# Fitting a minibinder to a PIN-like protein

The starting design is an 87-residue minibinder that lays its second and third helices against the target, a DUF5615 family PIN-like protein from Methanothrix. Every structure and binding outcome here is computed rather than measured.

Target sequence: MRLLADENVPIKAIELLRKMGYDVLSISESTPQACDRDIMMLAEREGRILLTFDKDFGELAFNSITKPSCGIILFRIPLRSADYIALFIAGIIESGCDWPGNFAVVEPGRIRLRKL

Starting design: MSKKRERRERRELKRIERMFEEVQREAGEEPVDERLVERLLKLVVRLFELGRESKDPEIRRKIFKLLAKMRKFIWKIFAKLEEEEKQ

A model of the two together, with the target as the first chain:
């Protein structure tokens, strides 16, 4: 499973996901000033599931002529600590949910999927 | 290949199990806070590191079972955190 983490994903979450064996590309480490459209195009080009806290990716993806095939996961969770966020994201990625082709909204105790 | 390495790995796994039991006990006795979440992350990271290093199938199986147990516990802790904030 290949992932793309936008700027708001904490480094502790990225490090944990990499220790779990996932291929994670970090916007913070590579192209920190990329706009949302560039990030989404990069995720599609490289076959990566986009991890984000930015709800604007939903509108961008659904209004796009080319629908993202790999999936987008929008986390709507309390921004407590990097430790909390890392464990939460890791748990969601391990849940076995079918991410490709979906825009997922993840809240505590709830995952909603909408086909792109 | 080394039985000495396998013994070290078993000791580390038992230490992690004891630390997890202590975290579980404390969460039942005290309100959950960020320090407990940090301790959980450290244990999870140590288990993944041990699982990557170990070539013993039995140790790897035990690690997988412990990670599954920790995952269930972590979700219970997150649920408690959400309930406490609604008050």
């Amino acid at each position: 499973m290949r992932l793309l983490a936008d700027e708001n994903v904490p480094i502790k979450a990225i490090e944990l996901l990499r220790k779990m064996g996932y291929d994670v590309l970090s916007i913070s480490e590579s192209t920190p000033q990329a706009c949302d459209r560039d990030i989404m195009m990069l995720a599609e080009r490289e076959g990566r599931i986009l991890l984000t806290f930015d709800k604007d990716f939903g509108e961008l993806a659904f209004n796009s002529i080319t629908k993202p095939s790999c999936g987008i996961i929008l986390f709507r969770i309390p921004l407590r600590s990097a430790d909390y966020i890392a464990l939460f994201i890791a748990g969601i990625i391990e849940s076995g949910c079918d991410w490709p082709g979906n825009f997922a909204v993840v809240e505590p105790g709830r995952i909603r999927l909408r086909k792109l | 290949m080394s039985k000495k390495r396998e013994r070290r790995e078993r000791r580390e796994l038992k230490r992690i199990e004891r630390m997890f039991e202590e975290v579980q006990r404390e969460a039942g006795e005290e309100p959950v806070d960020e320090r407990l979440v940090e301790r959980l992350l450290k244990l999870v990271v140590r288990l993944f590191e041990l699982g990557r290093e170990s070539k013993d199938p039995e140790i790897r199986r035990k690690i997988f079972k412990l990670l599954a147990k920790m995952r269930k516990f972590i979700w219970k802790i997150f649920a408690k955190l959400e309930e406490e904030e609604k008050q």

The binder's Val37, Leu41, Val44, Ile74, Trp75 and Phe78 cover the target helix bearing Tyr84, Leu87 and Phe88. On one flank, binder Phe48 meets target Met20 and binder Glu49 pairs with target Lys19. On the other, binder Glu82 and Glu85 form salt bridges with Arg80 in a target loop.

Each variant makes one swap in the reference, the best binder so far, which is initially the starting design.

## 1. Binder position 68

Problem: Does arginine in place of Ala68 weaken the predicted interaction with the target?

Solution: No, the modelled interaction is essentially unaffected, and the reference stands. Neither side chain makes steady contact from this spot on helix 3, so the added charge apparently finds no partner.

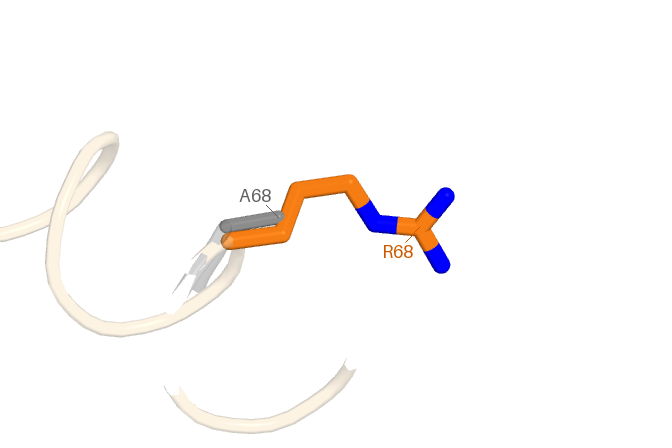
Arginine in place of Ala68, with the old side chain gray and the new one orange; target residues, blue in these close-ups, are too distant to appear. Only one of the repeated predictions is pictured each time, with dashes for its possible hydrogen bonds; the text goes by what most predictions agree on, which may be fewer bonds.

## 2. Binder position 78

Problem: Should I expect tyrosine in place of Phe78 to leave binding intact, or change it?

Solution: Expect a large change for the worse. Phe78, on helix 3, nestles against target Tyr84, Leu87 and Phe88, whereas the variant cannot be placed reliably. The added hydroxyl may be too polar or bulky for this hydrophobic patch. Phe78 stays.

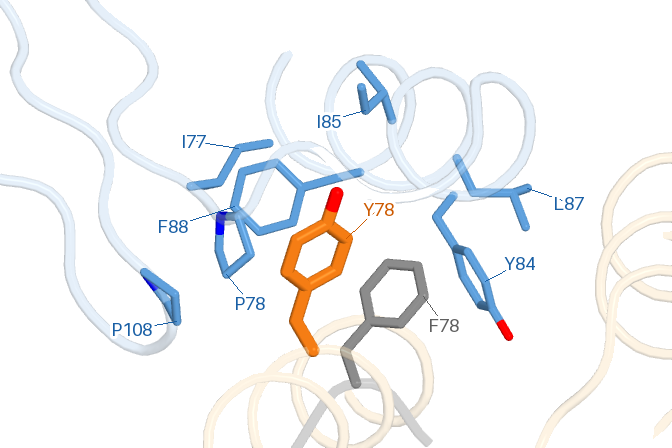
Tyrosine in place of Phe78, among target residues including Tyr84, Leu87 and Phe88.

## 3. Binder position 81

Problem: Assume methionine replaces Leu81. Is binding predicted to drop?

Solution: No, it is predicted to stay level, so Leu81 remains. This helix 3 leucine rests against target Arg80 and Tyr84, with a backbone hydrogen bond to Arg80. Methionine keeps only the Arg80 packing. Elsewhere, binder Ile74 loses target Leu87 while binder Trp75 shifts from target Gly91 toward Gly109 and Arg110, so gains and losses may cancel.

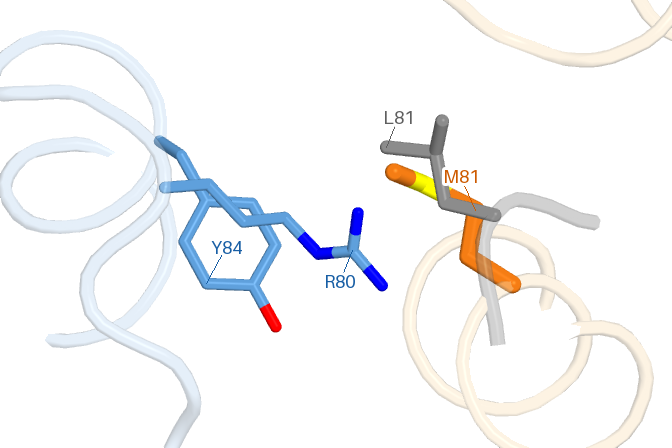
Methionine in place of Leu81, beside target Arg80 and Tyr84.

## 4. Binder position 71

Problem: Does leucine in place of Arg71 weaken the modelled interaction?

Solution: Yes, predicted binding weakens sharply, and the swap is dropped. Arg71, on helix 3, only grazes target Glu94, yet the variant has no dependable binding position. Attraction between the opposite charges may matter, but so light a contact does not fully explain the loss.

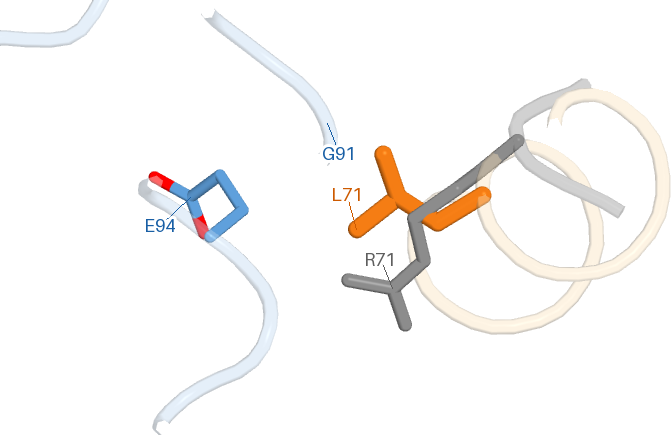
Leucine in place of Arg71, near target Gly91 and Glu94.

## 5. Binder position 52

Problem: Should I expect phenylalanine in place of Arg52 to preserve binding, or change it?

Solution: The prediction changes greatly for the worse, so Arg52 stays. It merely brushes target Lys19 from helix 2, and with phenylalanine the complex becomes uncertain. The contacts reveal little, though a rigid, nonpolar ring may suit this polar edge poorly.

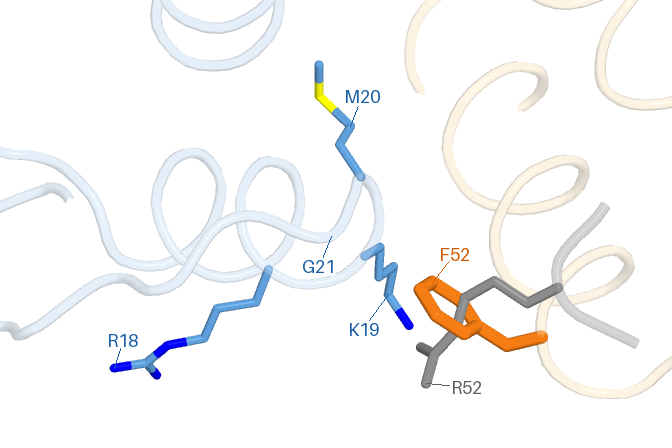
Phenylalanine in place of Arg52, near target Arg18, Lys19, Met20 and Gly21.

## 6. Binder position 82

Problem: Suppose lysine is introduced in place of Glu82. Is binding predicted to drop?

Solution: Yes, it is predicted to drop steeply. Glu82, on helix 3, forms a salt bridge with target Arg80 and touches target Pro108. The variant yields no trustworthy arrangement, plausibly because lysine turns attraction to Arg80 into repulsion. The reference is unchanged.

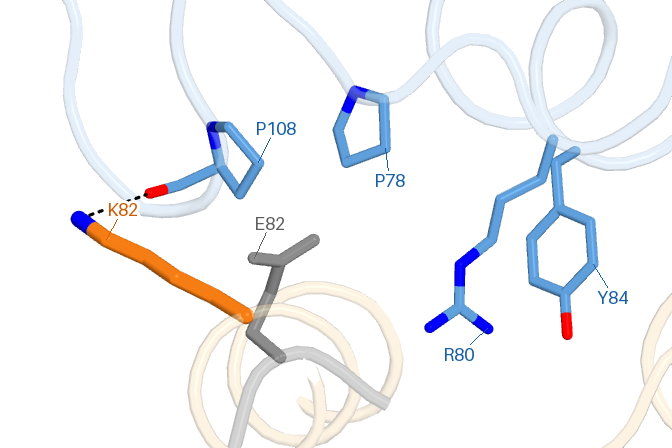
Lysine in place of Glu82, with target Pro78, Arg80, Tyr84 and Pro108.

## 7. Binder position 82

Problem: Does asparagine in place of Glu82 weaken the computed interaction?

Solution: Yes, it is predicted to be far weaker, and Glu82 is retained. The shorter, neutral asparagine still touches target Pro108 but loses the salt bridge to target Arg80. Together with the lysine variant, this suggests that the negative charge itself matters.

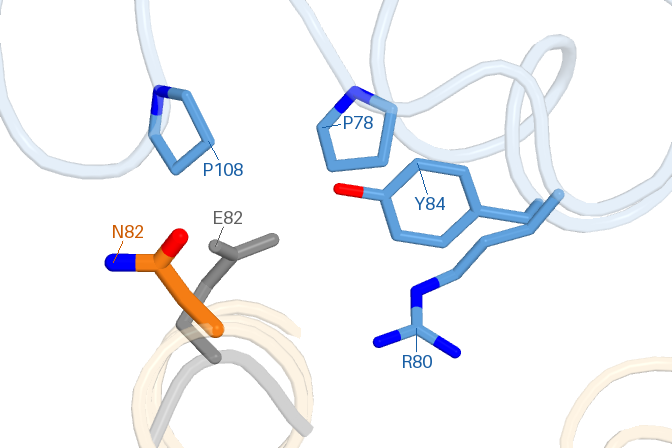
Asparagine in place of Glu82, with target Pro78, Arg80, Tyr84 and Pro108.

## 8. Binder position 85

Problem: Should I expect aspartate in place of Glu85 to leave binding intact, or change it?

Solution: Expect a change for the better; this variant becomes the reference. Near the end of helix 3, Glu85 both lies against target Arg80 and forms a salt bridge with it. Aspartate keeps just the bridge, and binder Leu41 gains contact with target Ala86. The shorter side chain may hold the charge pair with less flexibility to give up.

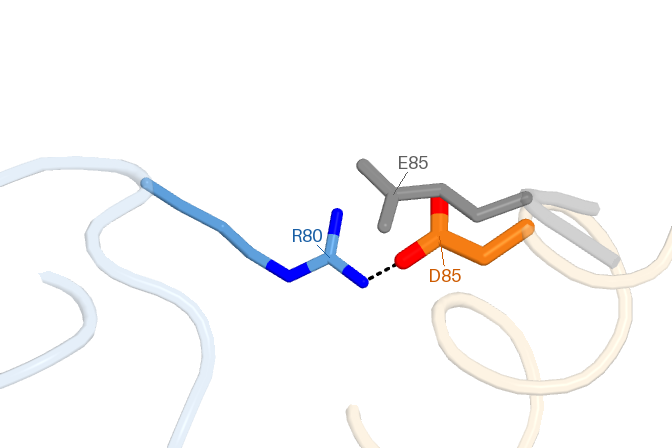
Aspartate in place of Glu85, beside target Arg80.

## 9. Binder position 81

Problem: Assume glutamate takes the place of Leu81. Is binding predicted to drop?

Solution: Yes, a large drop is predicted, so Leu81 stays. Leucine's fit against target Arg80 and Tyr84 gives way to an unreliable complex. Since methionine is tolerated, the site probably needs a nonpolar side chain, despite the nearby positive charge.

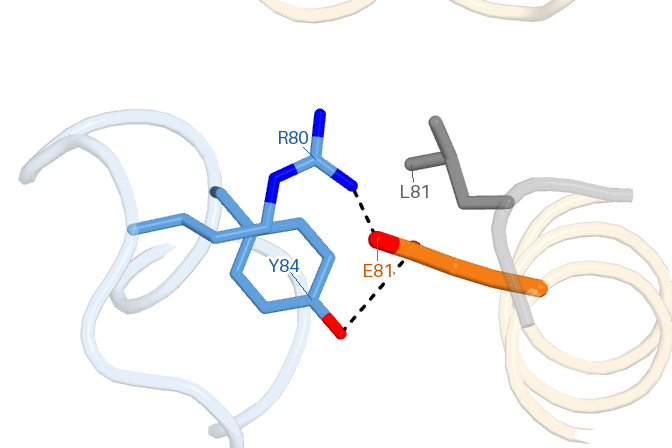
Glutamate in place of Leu81, beside target Arg80 and Tyr84.

## 10. Binder position 57

Problem: Does glycine in place of Pro57 weaken the predicted interaction?

Solution: No, modelled binding is about the same, and the swap is not kept. Neither residue engages the target from this position on helix 3. A hydrogen bond appears between binder Glu34 and target Ser81, without evident benefit.

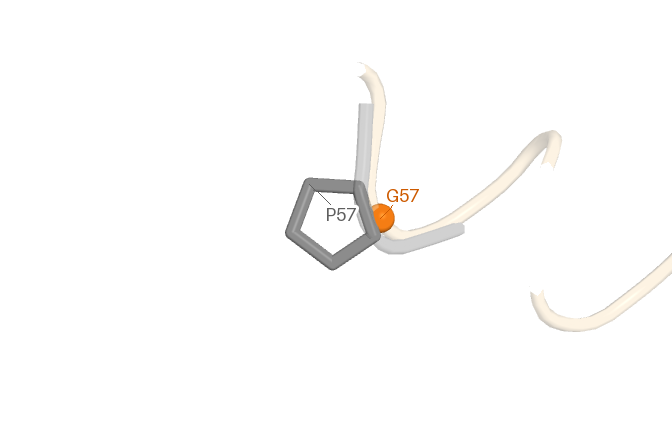
Glycine in place of Pro57, with no target residue close enough to draw.

## 11. Binder position 49

Problem: Should I expect lysine in place of Glu49 to leave binding as it is, or change it?

Solution: Predicted binding changes for the worse, so Glu49 remains. Its salt bridge from helix 2 to target Lys19 disappears, and the new lysine, probably repelled, makes no lasting contact. Binder Leu41 also loses target Ala86.

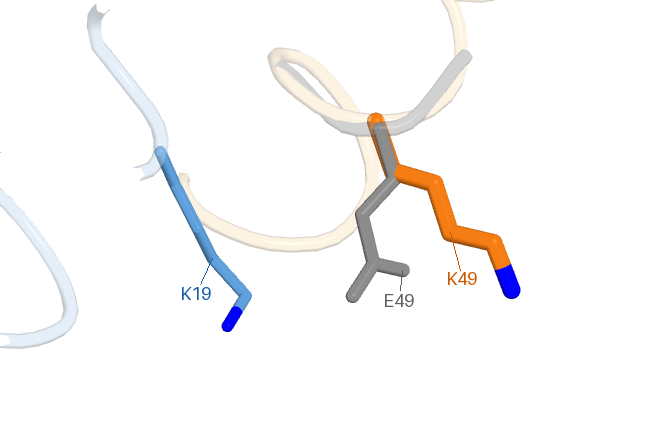
Lysine in place of Glu49, near target Lys19.

## 12. Binder position 78

Problem: Suppose arginine is introduced in place of Phe78. Is binding predicted to drop?

Solution: Yes, it is predicted to fall a long way, and the reference holds. The ring's packing with target Tyr84, Leu87 and Phe88 gives way to an uncertain placement. As with tyrosine, a polar group seems costly in this patch.

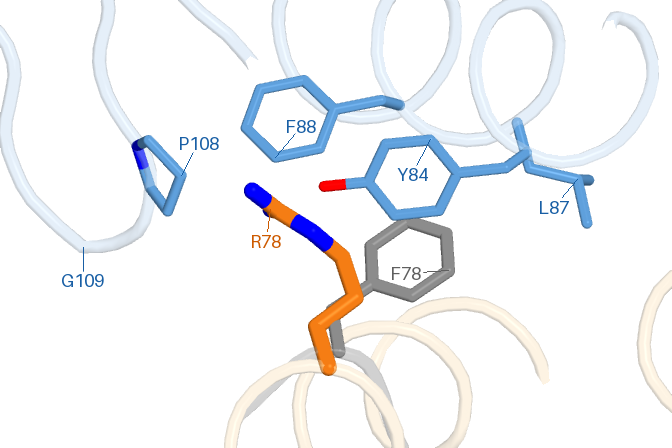
Arginine in place of Phe78, with the variant laid onto the earlier design's pose near target Tyr84, Leu87 and Phe88.

## 13. Binder position 48

Problem: Does tyrosine in place of Phe48 weaken the modelled interaction?

Solution: No, the predicted interaction tightens, making this the new reference, with Asp85 carried along. From helix 2, Phe48 contacts only target Met20. Tyrosine also reaches target Leu16 and Lys19 and hydrogen-bonds to target Glu94. A ring whose hydroxyl finds a partner apparently outweighs the loss of binder Leu81's backbone bond to target Arg80.

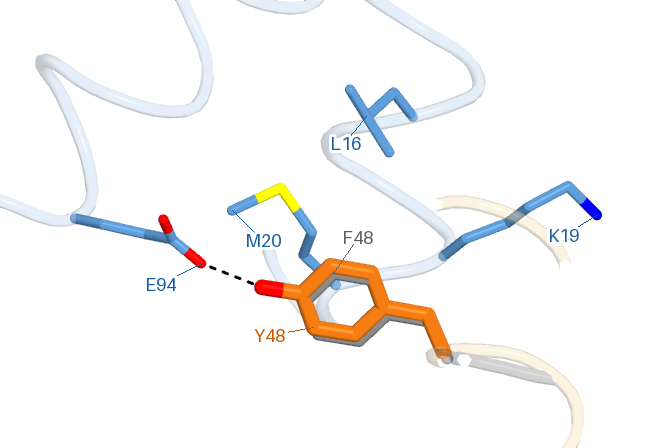
Tyrosine in place of Phe48, with target Leu16, Lys19, Met20 and Glu94.

## 14. Binder position 70

Problem: Should I expect alanine in place of Met70 to leave binding intact, or change it?

Solution: Expect it to stay intact; the reference keeps Met70. Neither side chain on helix 3 steadily meets the target. Binder Arg71 gains contact with target Glu94 while binder Arg52 loses target Lys19, perhaps an even trade.

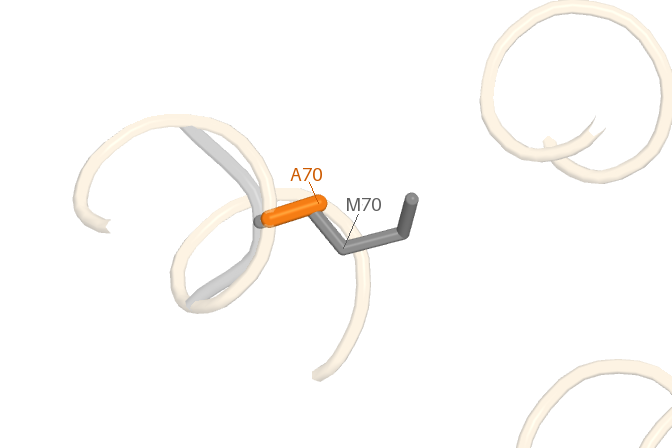
Alanine in place of Met70, with no target residue close enough to draw.

## 15. Binder position 38

Problem: Assume serine replaces Glu38. Is binding predicted to drop?

Solution: No, it is predicted to hold level, and Glu38 stays. This helix 2 glutamate lies against the similarly charged target Asp83. Serine offers a hydrogen bond instead, and binder Leu81 regains its backbone bond to target Arg80. The contacts look better but do not explain the flat result.

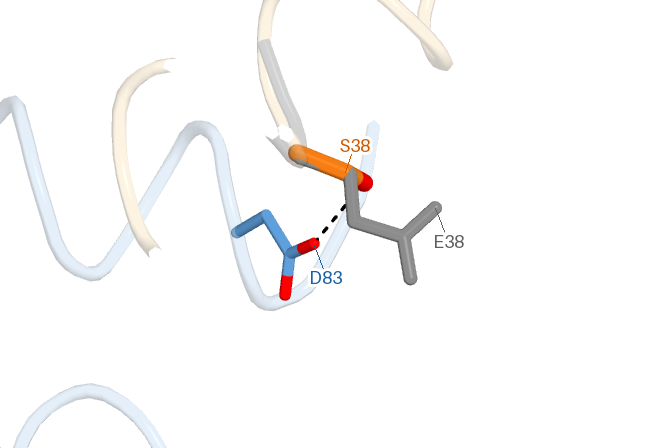
Serine in place of Glu38, beside target Asp83.

## 16. Binder position 48

Problem: Does arginine in place of Tyr48 weaken the computed interaction?

Solution: Yes, predicted binding is much weaker, so Tyr48 is retained. Arginine turns the hydrogen bond with target Glu94 into a salt bridge but abandons target Leu16, Lys19 and Met20. The binder shifts, and its Val37 leaves target Asp83 and Tyr84. A charge pair seemingly cannot replace the ring's packing.

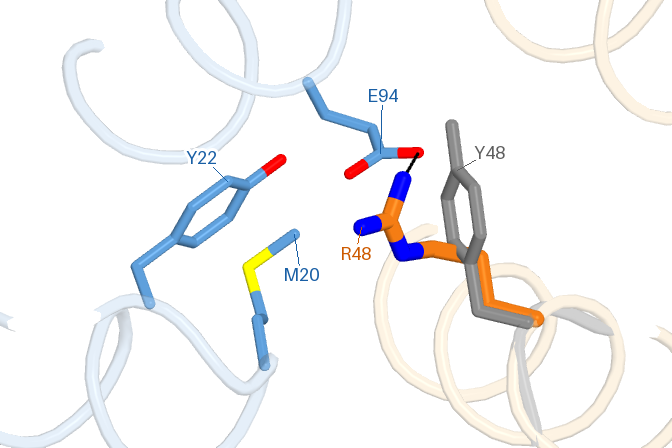
Arginine in place of Tyr48, with the old binder laid onto the new pose near target Met20, Tyr22 and Glu94.

## 17. Binder position 34

Problem: Should I expect aspartate in place of Glu34 to preserve binding, or change it?

Solution: Binding is predicted to be preserved, and the reference stands. Glu34, on helix 2, skims target Arg80 and Ser81; aspartate skims only Ser81. Binder Leu81's backbone bond to target Arg80 returns without evident gain. Such glancing contacts probably contribute little here.

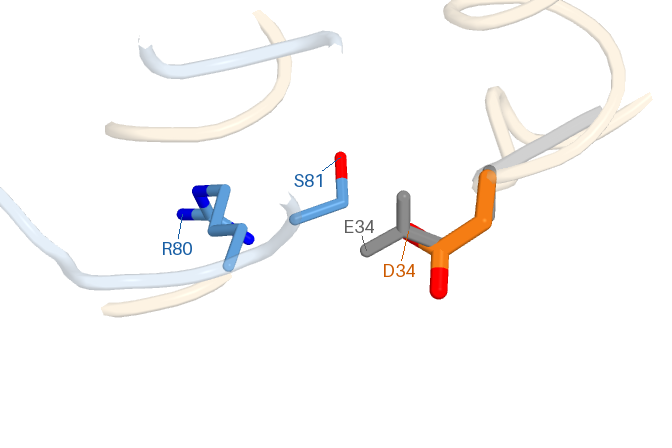
Aspartate in place of Glu34, near target Arg80 and Ser81.

## What this target wants

The best design carries aspartate in place of Glu85 and tyrosine in place of Phe48. It is predicted to bind better than the starting design, through a confidently modelled interface.

Final design: MSKKRERRERRELKRIERMFEEVQREAGEEPVDERLVERLLKLVVRLYELGRESKDPEIRRKIFKLLAKMRKFIWKIFAKLEEEDKQ

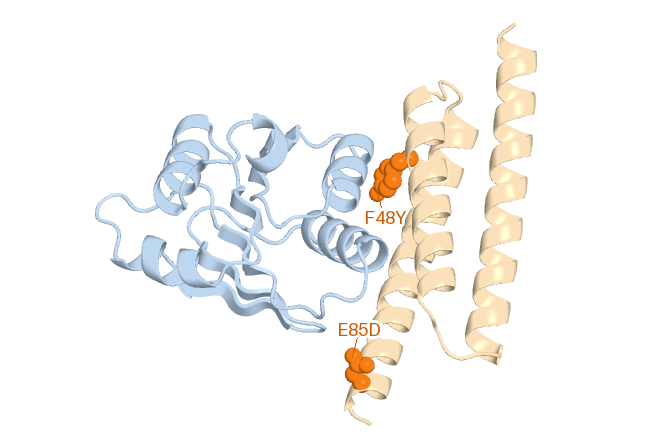
The whole final complex, with the target pale blue, the binder pale orange and the side chains that differ from the start as orange spheres.

The predictions favor a nonpolar center over target Tyr84, Leu87 and Phe88, with phenylalanine at binder position 78 and leucine or methionine at 81. Binder Val37, Leu41, Val44, Ile74 and Trp75 complete this surface, though no swap tests them. At binder position 48 they favor tyrosine, which covers target Leu16, Lys19 and Met20 while hydrogen-bonding to target Glu94.

Around the rim, they favor binder Glu82 and Asp85 facing target Arg80, and binder Glu49 facing target Lys19. Binder Arg71 and Arg52 also appear worth keeping: in the final model, the former pairs with target Glu94 and the latter hydrogen-bonds to the backbone of target Arg18.

Binder positions 34, 38, 57, 68 and 70 tolerate the swaps tried. The predictions argue against polar groups at 78, charge at 48 or 81, loss of the acid at 49 or 82, and nonpolar replacements at 52 or 71.